# Antibody replacements against the SATB2 CUTL domain

Target, the CUTL domain of human DNA-binding protein SATB2: KLEDLPAEQWNHATVRNALKELLKEMNQSTLAKECPLSQSMISSIVNSTYYANVSATKCQEFGRWYKKYKKIKV

Starting antibody Fv: VH: EVQLVQSGAEVKKPGSSVKVSCKASGGNFRNSLFSWVRQAPGQGLEWMGGIIPILEETNYAQKFQGRVTITADESTSTAYMELSSLRSEDTAVYYCARIDLLIKGKQIWGQGTLVTVSS VL: NFMLTQPHSVSESPGKTVTISCTRSSGSISSLFIYWYQQRPGSAPTTVIYRDSNRPSGVPDRFSGSIDSSSNSASLTISGLKTEDEADYYCQSLPILDIIGVFGGGTKLTVL

Modelled complex:
Amino acid sequence: KLEDLPAEQWNHATVRNALKELLKEMNQSTLAKECPLSQSMISSIVNSTYYANVSATKCQEFGRWYKKYKKIKV
Amino acid sequence: EVQLVQSGAEVKKPGSSVKVSCKASGGNFRNSLFSWVRQAPGQGLEWMGGIIPILEETNYAQKFQGRVTITADESTSTAYMELSSLRSEDTAVYYCARIDLLIKGKQIWGQGTLVTVSS
Amino acid sequence: NFMLTQPHSVSESPGKTVTISCTRSSGSISSLFIYWYQQRPGSAPTTVIYRDSNRPSGVPDRFSGSIDSSSNSASLTISGLKTEDEADYYCQSLPILDIIGVFGGGTKLTVL
């Protein structure tokens, strides 16, 4: 499961996969308030466009958040 | 009905510690954020820290780091805040507050606990 | 790290409308969920708005919350002011999974 992935292994591709699932539950503006990514970062990753505003460190931060999020939802 | 009932007022000497309890009834205890907030006389609300029991995670405001310990006891549905090395400026009403992490509704507040630090 | 700035006090007459602002010092207000609390003297706070604009059961519909990205602020608006609305009002950012709370300094509302 994606939530079991160690934080240091998170990258733009895994973040994109998680974001696409989350966006089935909520809109981008709400998600930007729930997770550690801004709305512009979410848009950049989901649309596979320029990623300069989303660092590897930010992807790892998102991974740590996603693990917590999934634990609460279960 | 969700409620938070806090322990009674305390009078403490400088240098001592106080531990305030916050008994939660109703709702899902583990799946909540419990926050501790204080208010000195005539002052605003000041966030001290919080705990999410299901994650076993705590965080503290930097001002209180090293002096505050926040814990939760699931068996009694009670959250605790302990503040050590008390000084007169720690005289305040201490509140616990709770948000259910699944419902994500309003924050529920305890009634407050007055802690007076005087010599 | 950021601050939330509120006016120290506001006043208005019964029946009128007041707006209390909550301005974020750095970063975008649109990245936050904002909560609003009412506190009468000697009492614990109570929630009047949660997650920007949602009103708890029992809170009159004359209380509303909004976000303004252009001024980087949240607002609590109280229409049809009543004397019982006289209280202190606080905004708070509460990113729940980060376990971080930031309060505004509070606004004393006087109903003249």

Numbering is sequential along each chain. Binder residues carry VH or VL, and unprefixed residues are the target's. The site spans two helical patches: the charged pair K33 and E34, and a surface formed by W65, K68, Y69, K71 and I72.

All structures and binding outcomes here come from computation, not measurement. Each mutant is built on and compared with the incumbent, the best design so far. Its replacements carry forward only where stated.

## VH N31G

Problem: VH N31 only grazes I72. How does a glycine mutant fare against the incumbent?

Solution: It is predicted to fare about equally. Glycine makes no steady contact, and neighbouring packing shows both gains and losses. The asparagine apparently contributes little here.

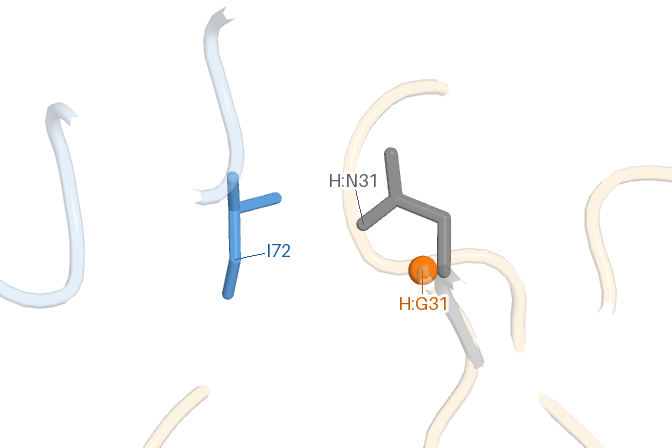
VH N31G beside I72, with the old side chain gray, the new one orange and the target blue. In every panel, a dashed line is a polar contact in that particular model; the text goes by what most predictions agree on, which may be fewer bonds.

## VH E57Y

Problem: VH E57 lies against K68 and forms a salt bridge with it. Would tyrosine be a step backward?

Solution: No, the prediction is more like standing still. Tyrosine hardly reaches K68, but VL D98 picks up a salt bridge to that lysine, which may compensate.

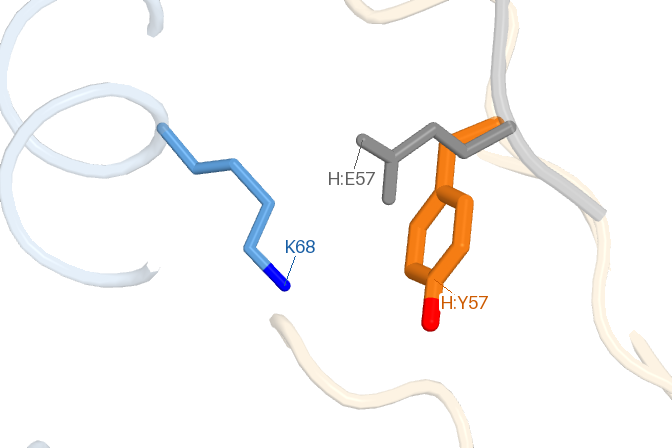
VH E57Y beside K68.

## VL L97I

Problem: VL L97, in CDR-L3, nestles against W65, K68, Y69 and I72. Would you expect isoleucine to destabilise the complex?

Solution: No, the complex is predicted to be slightly stabilised, and VL L97I carries forward. Isoleucine touches the same residues, so contacts do not explain the gain. Branching nearer the backbone may suit this largely hydrophobic surface.

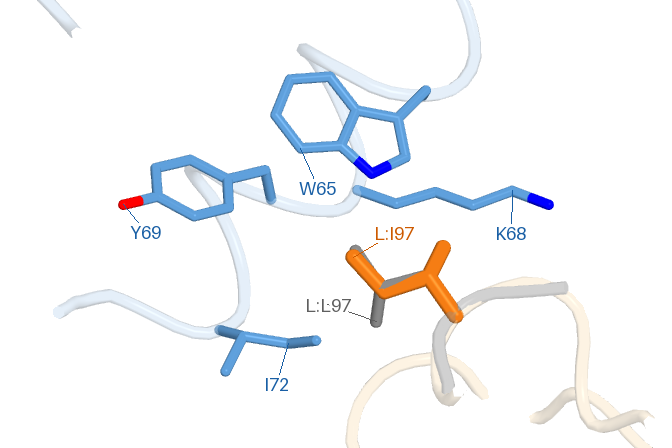
VL L97I among W65, K68, Y69 and I72.

## VL F33L

Problem: VL F33, in CDR-L1, rests on K33 and E34. Say what leucine does to the interaction.

Solution: It loosens the modelled interaction. Leucine reaches K33 but not E34, and VL L32 loses its backbone hydrogen bond to K33. An aromatic ring probably covers the pair better.

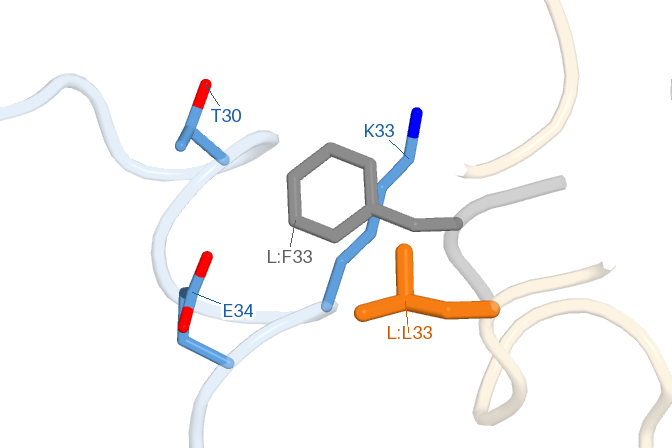
VL F33L with T30, K33 and E34.

## VL D52I

Problem: VL D52, in CDR-L2, forms a salt bridge with K33. How does an isoleucine mutant fare?

Solution: It is predicted to fare worse. Isoleucine leans on K33 but cannot pair with its charge, and nonpolar contact seems a poor substitute.

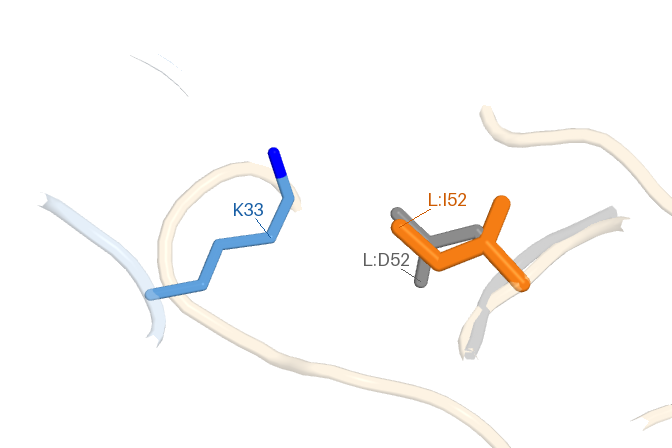
VL D52I beside K33.

## VL D52E

Problem: The same VL D52, partner of K33, becomes glutamate. Is that a step backward?

Solution: Yes, predicted binding worsens greatly. The salt bridge survives, but VL L32 loses its hydrogen bond to K33, VL I97 its packing with W65, and VH E57 its packing with K68. Charge alone seems insufficient, and the longer side chain may shift the binder.

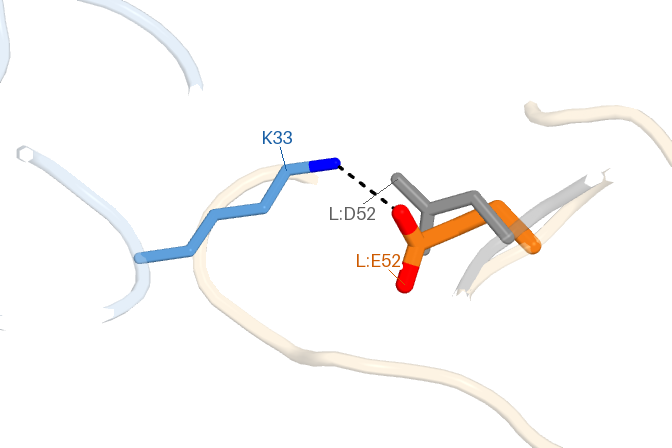
VL D52E beside K33.

## VL I97W

Problem: VL I97 contacts W65, K68, Y69 and I72. Would you expect tryptophan to destabilise the complex?

Solution: No, computed stability stays about the same. Tryptophan keeps those partners and hydrogen-bonds to E34, while VH N31, VH L55 and VH L102 lose contacts with I72. Gain and loss plausibly cancel.

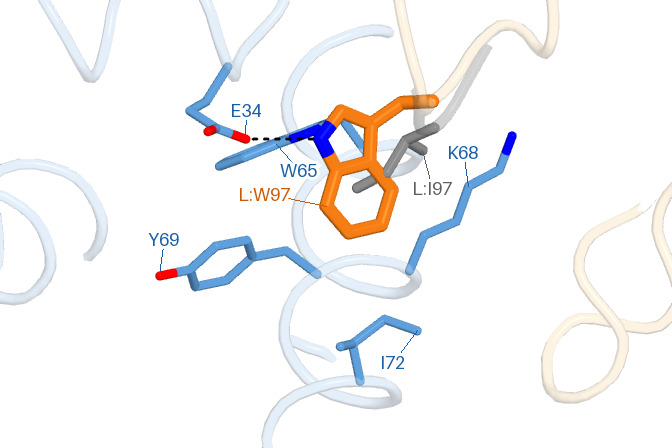
VL I97W with E34, W65, K68, Y69 and I72.

## VH I54W, VH L55K, VH L101W and VL D52Y

Problem: The backbone of VH I54 hydrogen-bonds to K71, and VH L55 covers K68, K71 and I72. VH L101 touches I72, and VL D52 pairs with K33. Say what these replacements together do.

Solution: They greatly loosen the predicted interaction. The binder cannot be placed reliably, so its new contacts are unknown. Added bulk and a lysine facing lysines are possible causes, but neither is isolated.

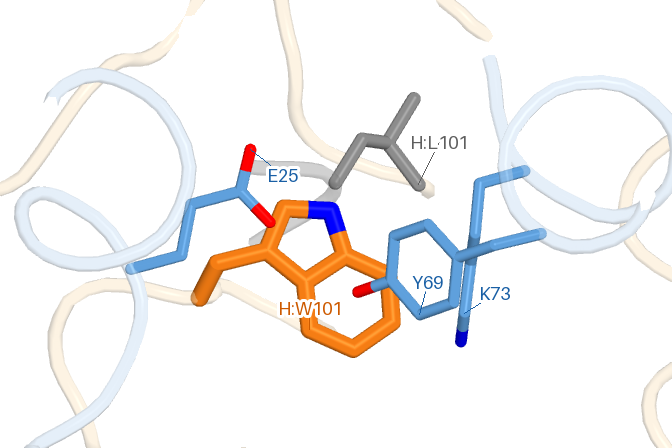
VH L101W with E25, Y69 and K73, the old binder laid onto the new pose.

## VH L55H

Problem: VH L55, in CDR-H2, lies across K68, K71 and I72. How does histidine fare here?

Solution: It fares worse in the prediction. Histidine touches K68 and hydrogen-bonds to its backbone, but gives up K71 and I72. Leucine probably better suits a surface made of isoleucine and the hydrocarbon stems of lysines.

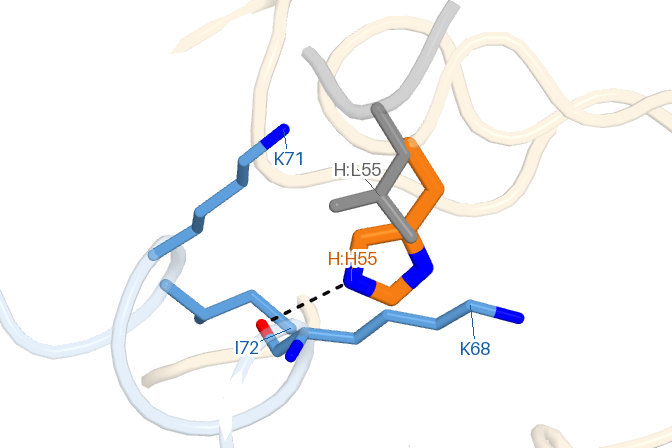
VH L55H with K68, K71 and I72.

## VL R51L

Problem: VL R51, in CDR-L2, forms a salt bridge with E34. Would leucine be a step backward?

Solution: Yes, modelled binding worsens. Leucine finds no lasting contact with the target, so the missing charge pair is the likely cost.

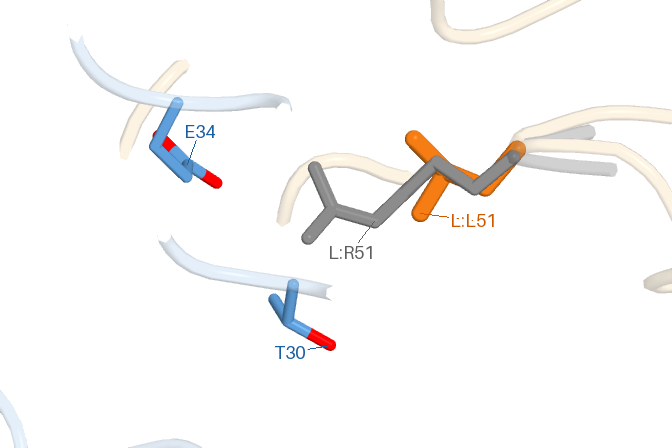
VL R51L with T30 and E34.

## VH N31S, VH E57I, VH L102D and VL I97L

Problem: In the incumbent, VH N31 hydrogen-bonds to the I72 backbone, VH E57 pairs with K68, and VH L102 touches I72. VL I97 meets W65, K68, Y69 and I72. Would these replacements destabilise the complex?

Solution: Yes, destabilisation is predicted. All three new VH residues merely brush their partners, while VL L97 keeps the packing and adds a backbone hydrogen bond to K68. The VH losses may outweigh that bond, though no single replacement can be blamed.

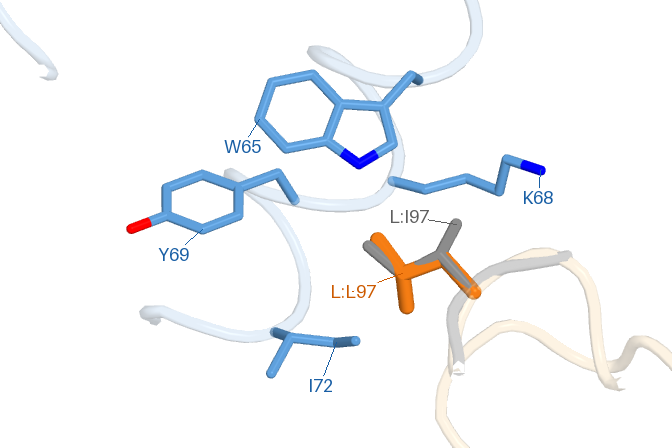
VL I97L among W65, K68, Y69 and I72.

## VH E57I, VH L102D, VH Q107M and VL F33Y

Problem: VH E57 pairs with K68, VH L102 touches I72, VH Q107 has no steady partner, and VL F33 covers K33 and E34. Say what this set does to the interaction.

Solution: It loosens the computed interaction greatly. VH I57 touches K68 without a salt bridge, VH D102 scarcely meets I72, and VH M107 stays unengaged. VL Y33 rests on K33 alone, and VH K104 loses its bridge to E34. Losses on both patches probably add up.

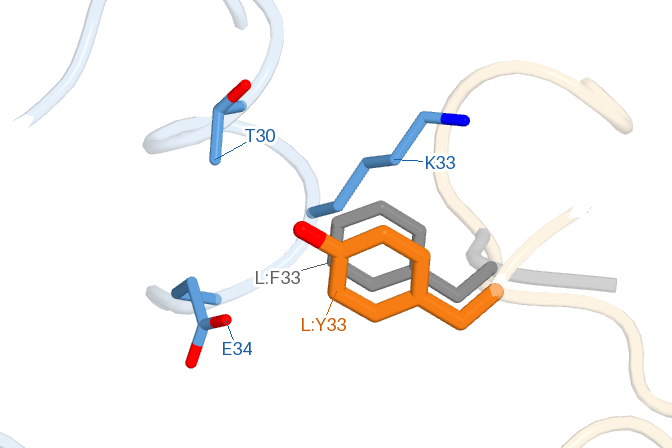
VL F33Y with T30, K33 and E34.

## VH K104W, VL L32S, VL D52E and VL I97R

Problem: VH K104 pairs with E34, while VL D52 and the VL L32 backbone hold K33. VL I97 sits against W65, K68, Y69 and I72. How does the combined mutant fare?

Solution: It is predicted to fare worse. VH W104 touches E34 and K73, VL S32 grazes K33, and VL E52 keeps its salt bridge. VL R97 turns toward K33, E34 and C35. Leaving the hydrophobic patch and losing the salt bridges to E34 may both contribute.

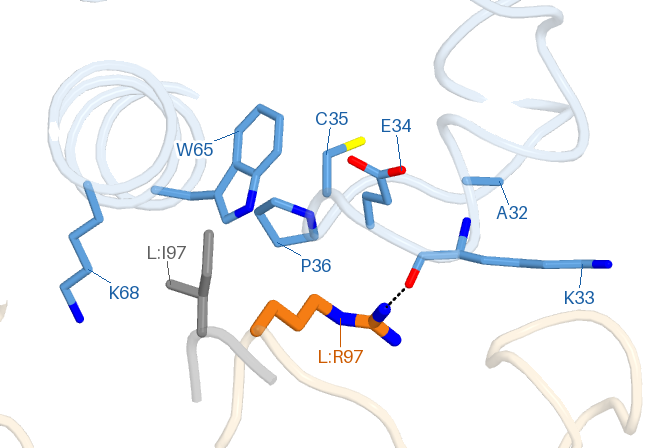
VL I97R with A32, K33, E34, C35, P36, W65 and K68.

## VH I54W, VH L102F, VL F33E and VL R51Y

Problem: VH I54 bonds to K71 through its backbone, VH L102 touches I72, VL F33 covers K33 and E34, and VL R51 pairs with E34. Would replacing them all be a step backward?

Solution: Yes, predicted binding is far worse. No trustworthy arrangement emerges, so contacts cannot explain it. Removing a positive charge and adding a negative one near E34 is one possible cause.

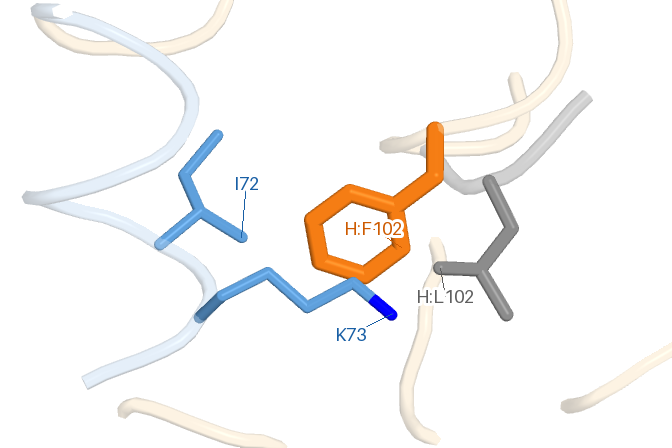
VH L102F with I72 and K73, the old binder laid onto the new pose.

## VH N28S, VL S30D, VL F33Y and VL I97L

Problem: VH N28 has no steady partner, VL S30 grazes K33, and VL F33 covers K33 and E34. VL I97 occupies the patch around W65. Would you expect this set to destabilise the complex?

Solution: Yes, the modelled complex is less stable. The replaced positions keep similar contacts, and VL L97 adds a backbone bond to K68, but VH N31 and VH L102 lose their hold on I72. Those losses, and the reversal of VL L97I, may contribute.

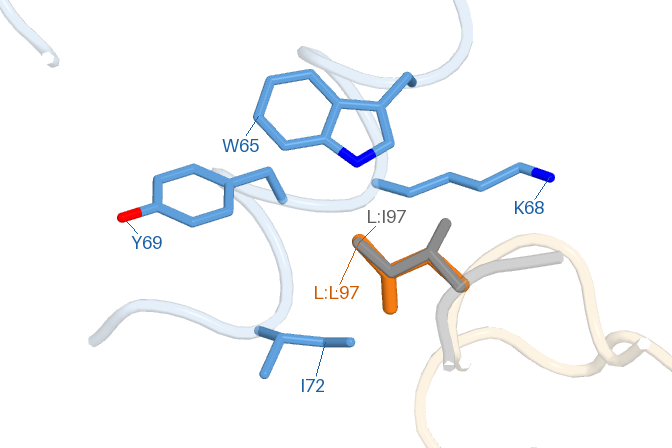
VL I97L with W65, K68, Y69 and I72.

## VH N31K

Problem: VH N31, in CDR-H1, hydrogen-bonds to the I72 backbone. Say what lysine does to the interaction.

Solution: It slightly tightens the predicted interaction, and VH N31K carries forward. Lysine lies along I72 and hydrogen-bonds to the backbones of I72 and V74. Its length probably lets its amino group reach carbonyl oxygens at the helix end.

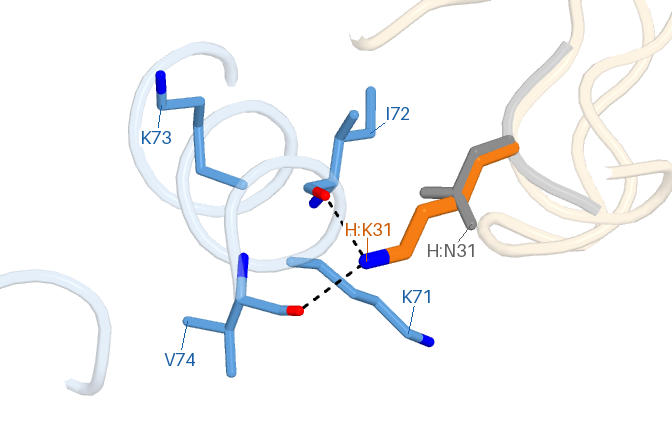
VH N31K with K71, I72, K73 and V74.

## VL L32S, VL F33Y, VL P95K and VL D98E

Problem: VL L32 now only brushes K33, and VL F33 covers T30, K33 and E34. VL P95 and VL D98, in CDR-L3, lack steady contacts. How does this mutant fare?

Solution: It is predicted to fare better, and all four replacements carry forward. VL K95 lies against K33 and hydrogen-bonds to the backbones of A32, K33 and C35. VL Y33 covers K33 and E34 and hydrogen-bonds to the latter. VL S32 still just brushes K33, and VL E98 touches W65 but approaches the like-charged E61. The new hydrogen bonds plausibly drive the gain, though no replacement is tested alone.

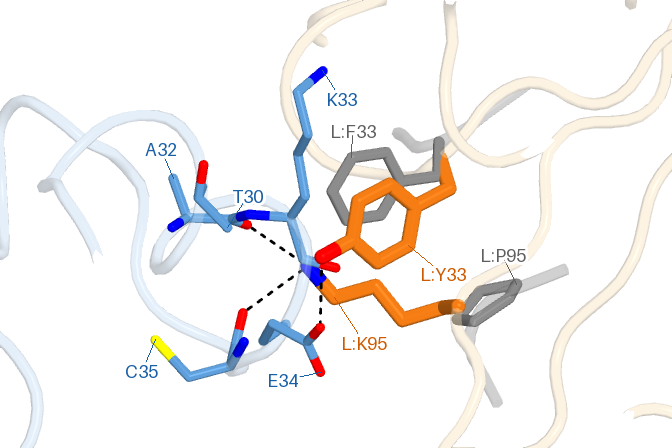
VL F33Y and VL P95K with T30, A32, K33, E34 and C35.

## VL S30D

Problem: VL S30, in CDR-L1, skims A32 and K33. Would aspartate be a step backward?

Solution: No, predicted binding roughly stands still. Aspartate skims the same residues without forming a salt bridge, so it is probably too peripheral to matter.

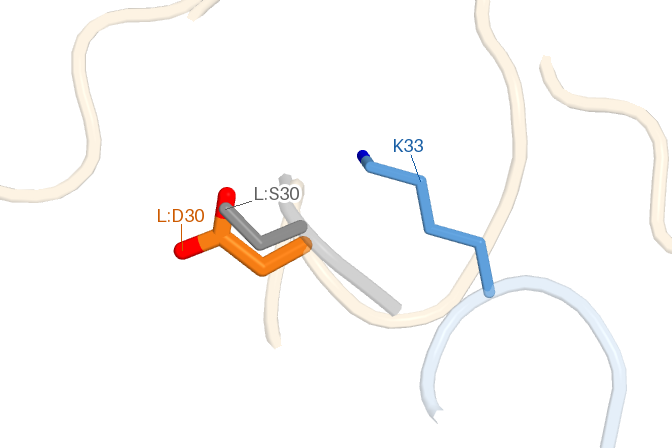
VL S30D beside K33.

## VL I96L

Problem: VL I96, in CDR-L3, has no lasting contact with the target. Would you expect leucine to destabilise the complex?

Solution: No, slight stabilisation is predicted, and VL I96L carries forward. Leucine also stays off the target, while VH L102 regains I72 and VL E98 leaves W65. Any effect is probably indirect, and the contacts do not settle its cause.

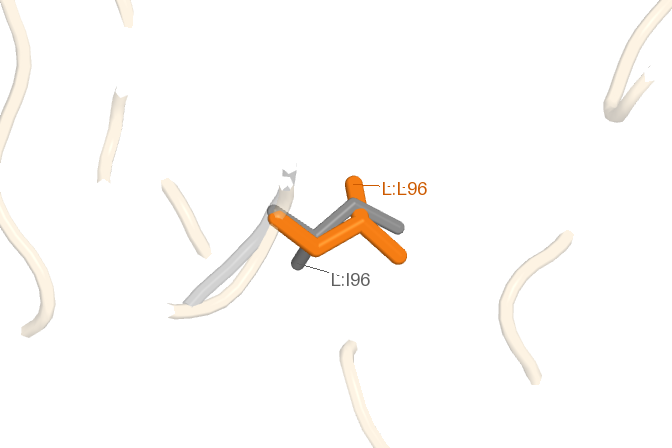
VL I96L, with no target residue close enough to draw.

## The resulting design and what the target wants

The best design overall: VH: EVQLVQSGAEVKKPGSSVKVSCKASGGNFRKSLFSWVRQAPGQGLEWMGGIIPILEETNYAQKFQGRVTITADESTSTAYMELSSLRSEDTAVYYCARIDLLIKGKQIWGQGTLVTVSS VL: NFMLTQPHSVSESPGKTVTISCTRSSGSISSSYIYWYQQRPGSAPTTVIYRDSNRPSGVPDRFSGSIDSSSNSASLTISGLKTEDEADYYCQSLKLIEIIGVFGGGTKLTVL

It carries VH N31K and VL L32S, VL F33Y, VL P95K, VL I96L, VL L97I and VL D98E. Its predicted binding is far better than that of the start, and its interface is modelled with confidence.

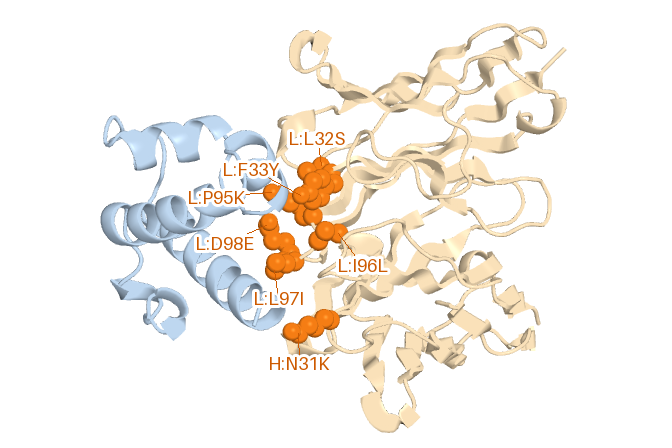
The final complex, with the target pale blue, the binder pale orange and side chains that differ from the start as orange spheres.

On the helix from W65 to I72, the predictions favor aliphatic side chains: isoleucine at VL 97 and leucine at VH 55, supported by VH I54, VH L101 and VH L102. They slightly favor lysine at VH 31, reaching the backbone at the helix end. The salt bridge from VH E57 to K68 appears replaceable.

Around K33 and E34, they favor a short acid at VL 52, an aromatic ring at VL 33 and arginine over leucine at VL 51, although VH K104 supplies the salt bridge to E34 in the final model. Lysine at VL 95 and tyrosine at VL 33 add hydrogen bonds, but are supported only as part of a group.

The predictions argue against lengthening or neutralising VL D52, putting leucine at VL 33 or histidine at VH 55, and combining bulky or charged replacements across established contacts.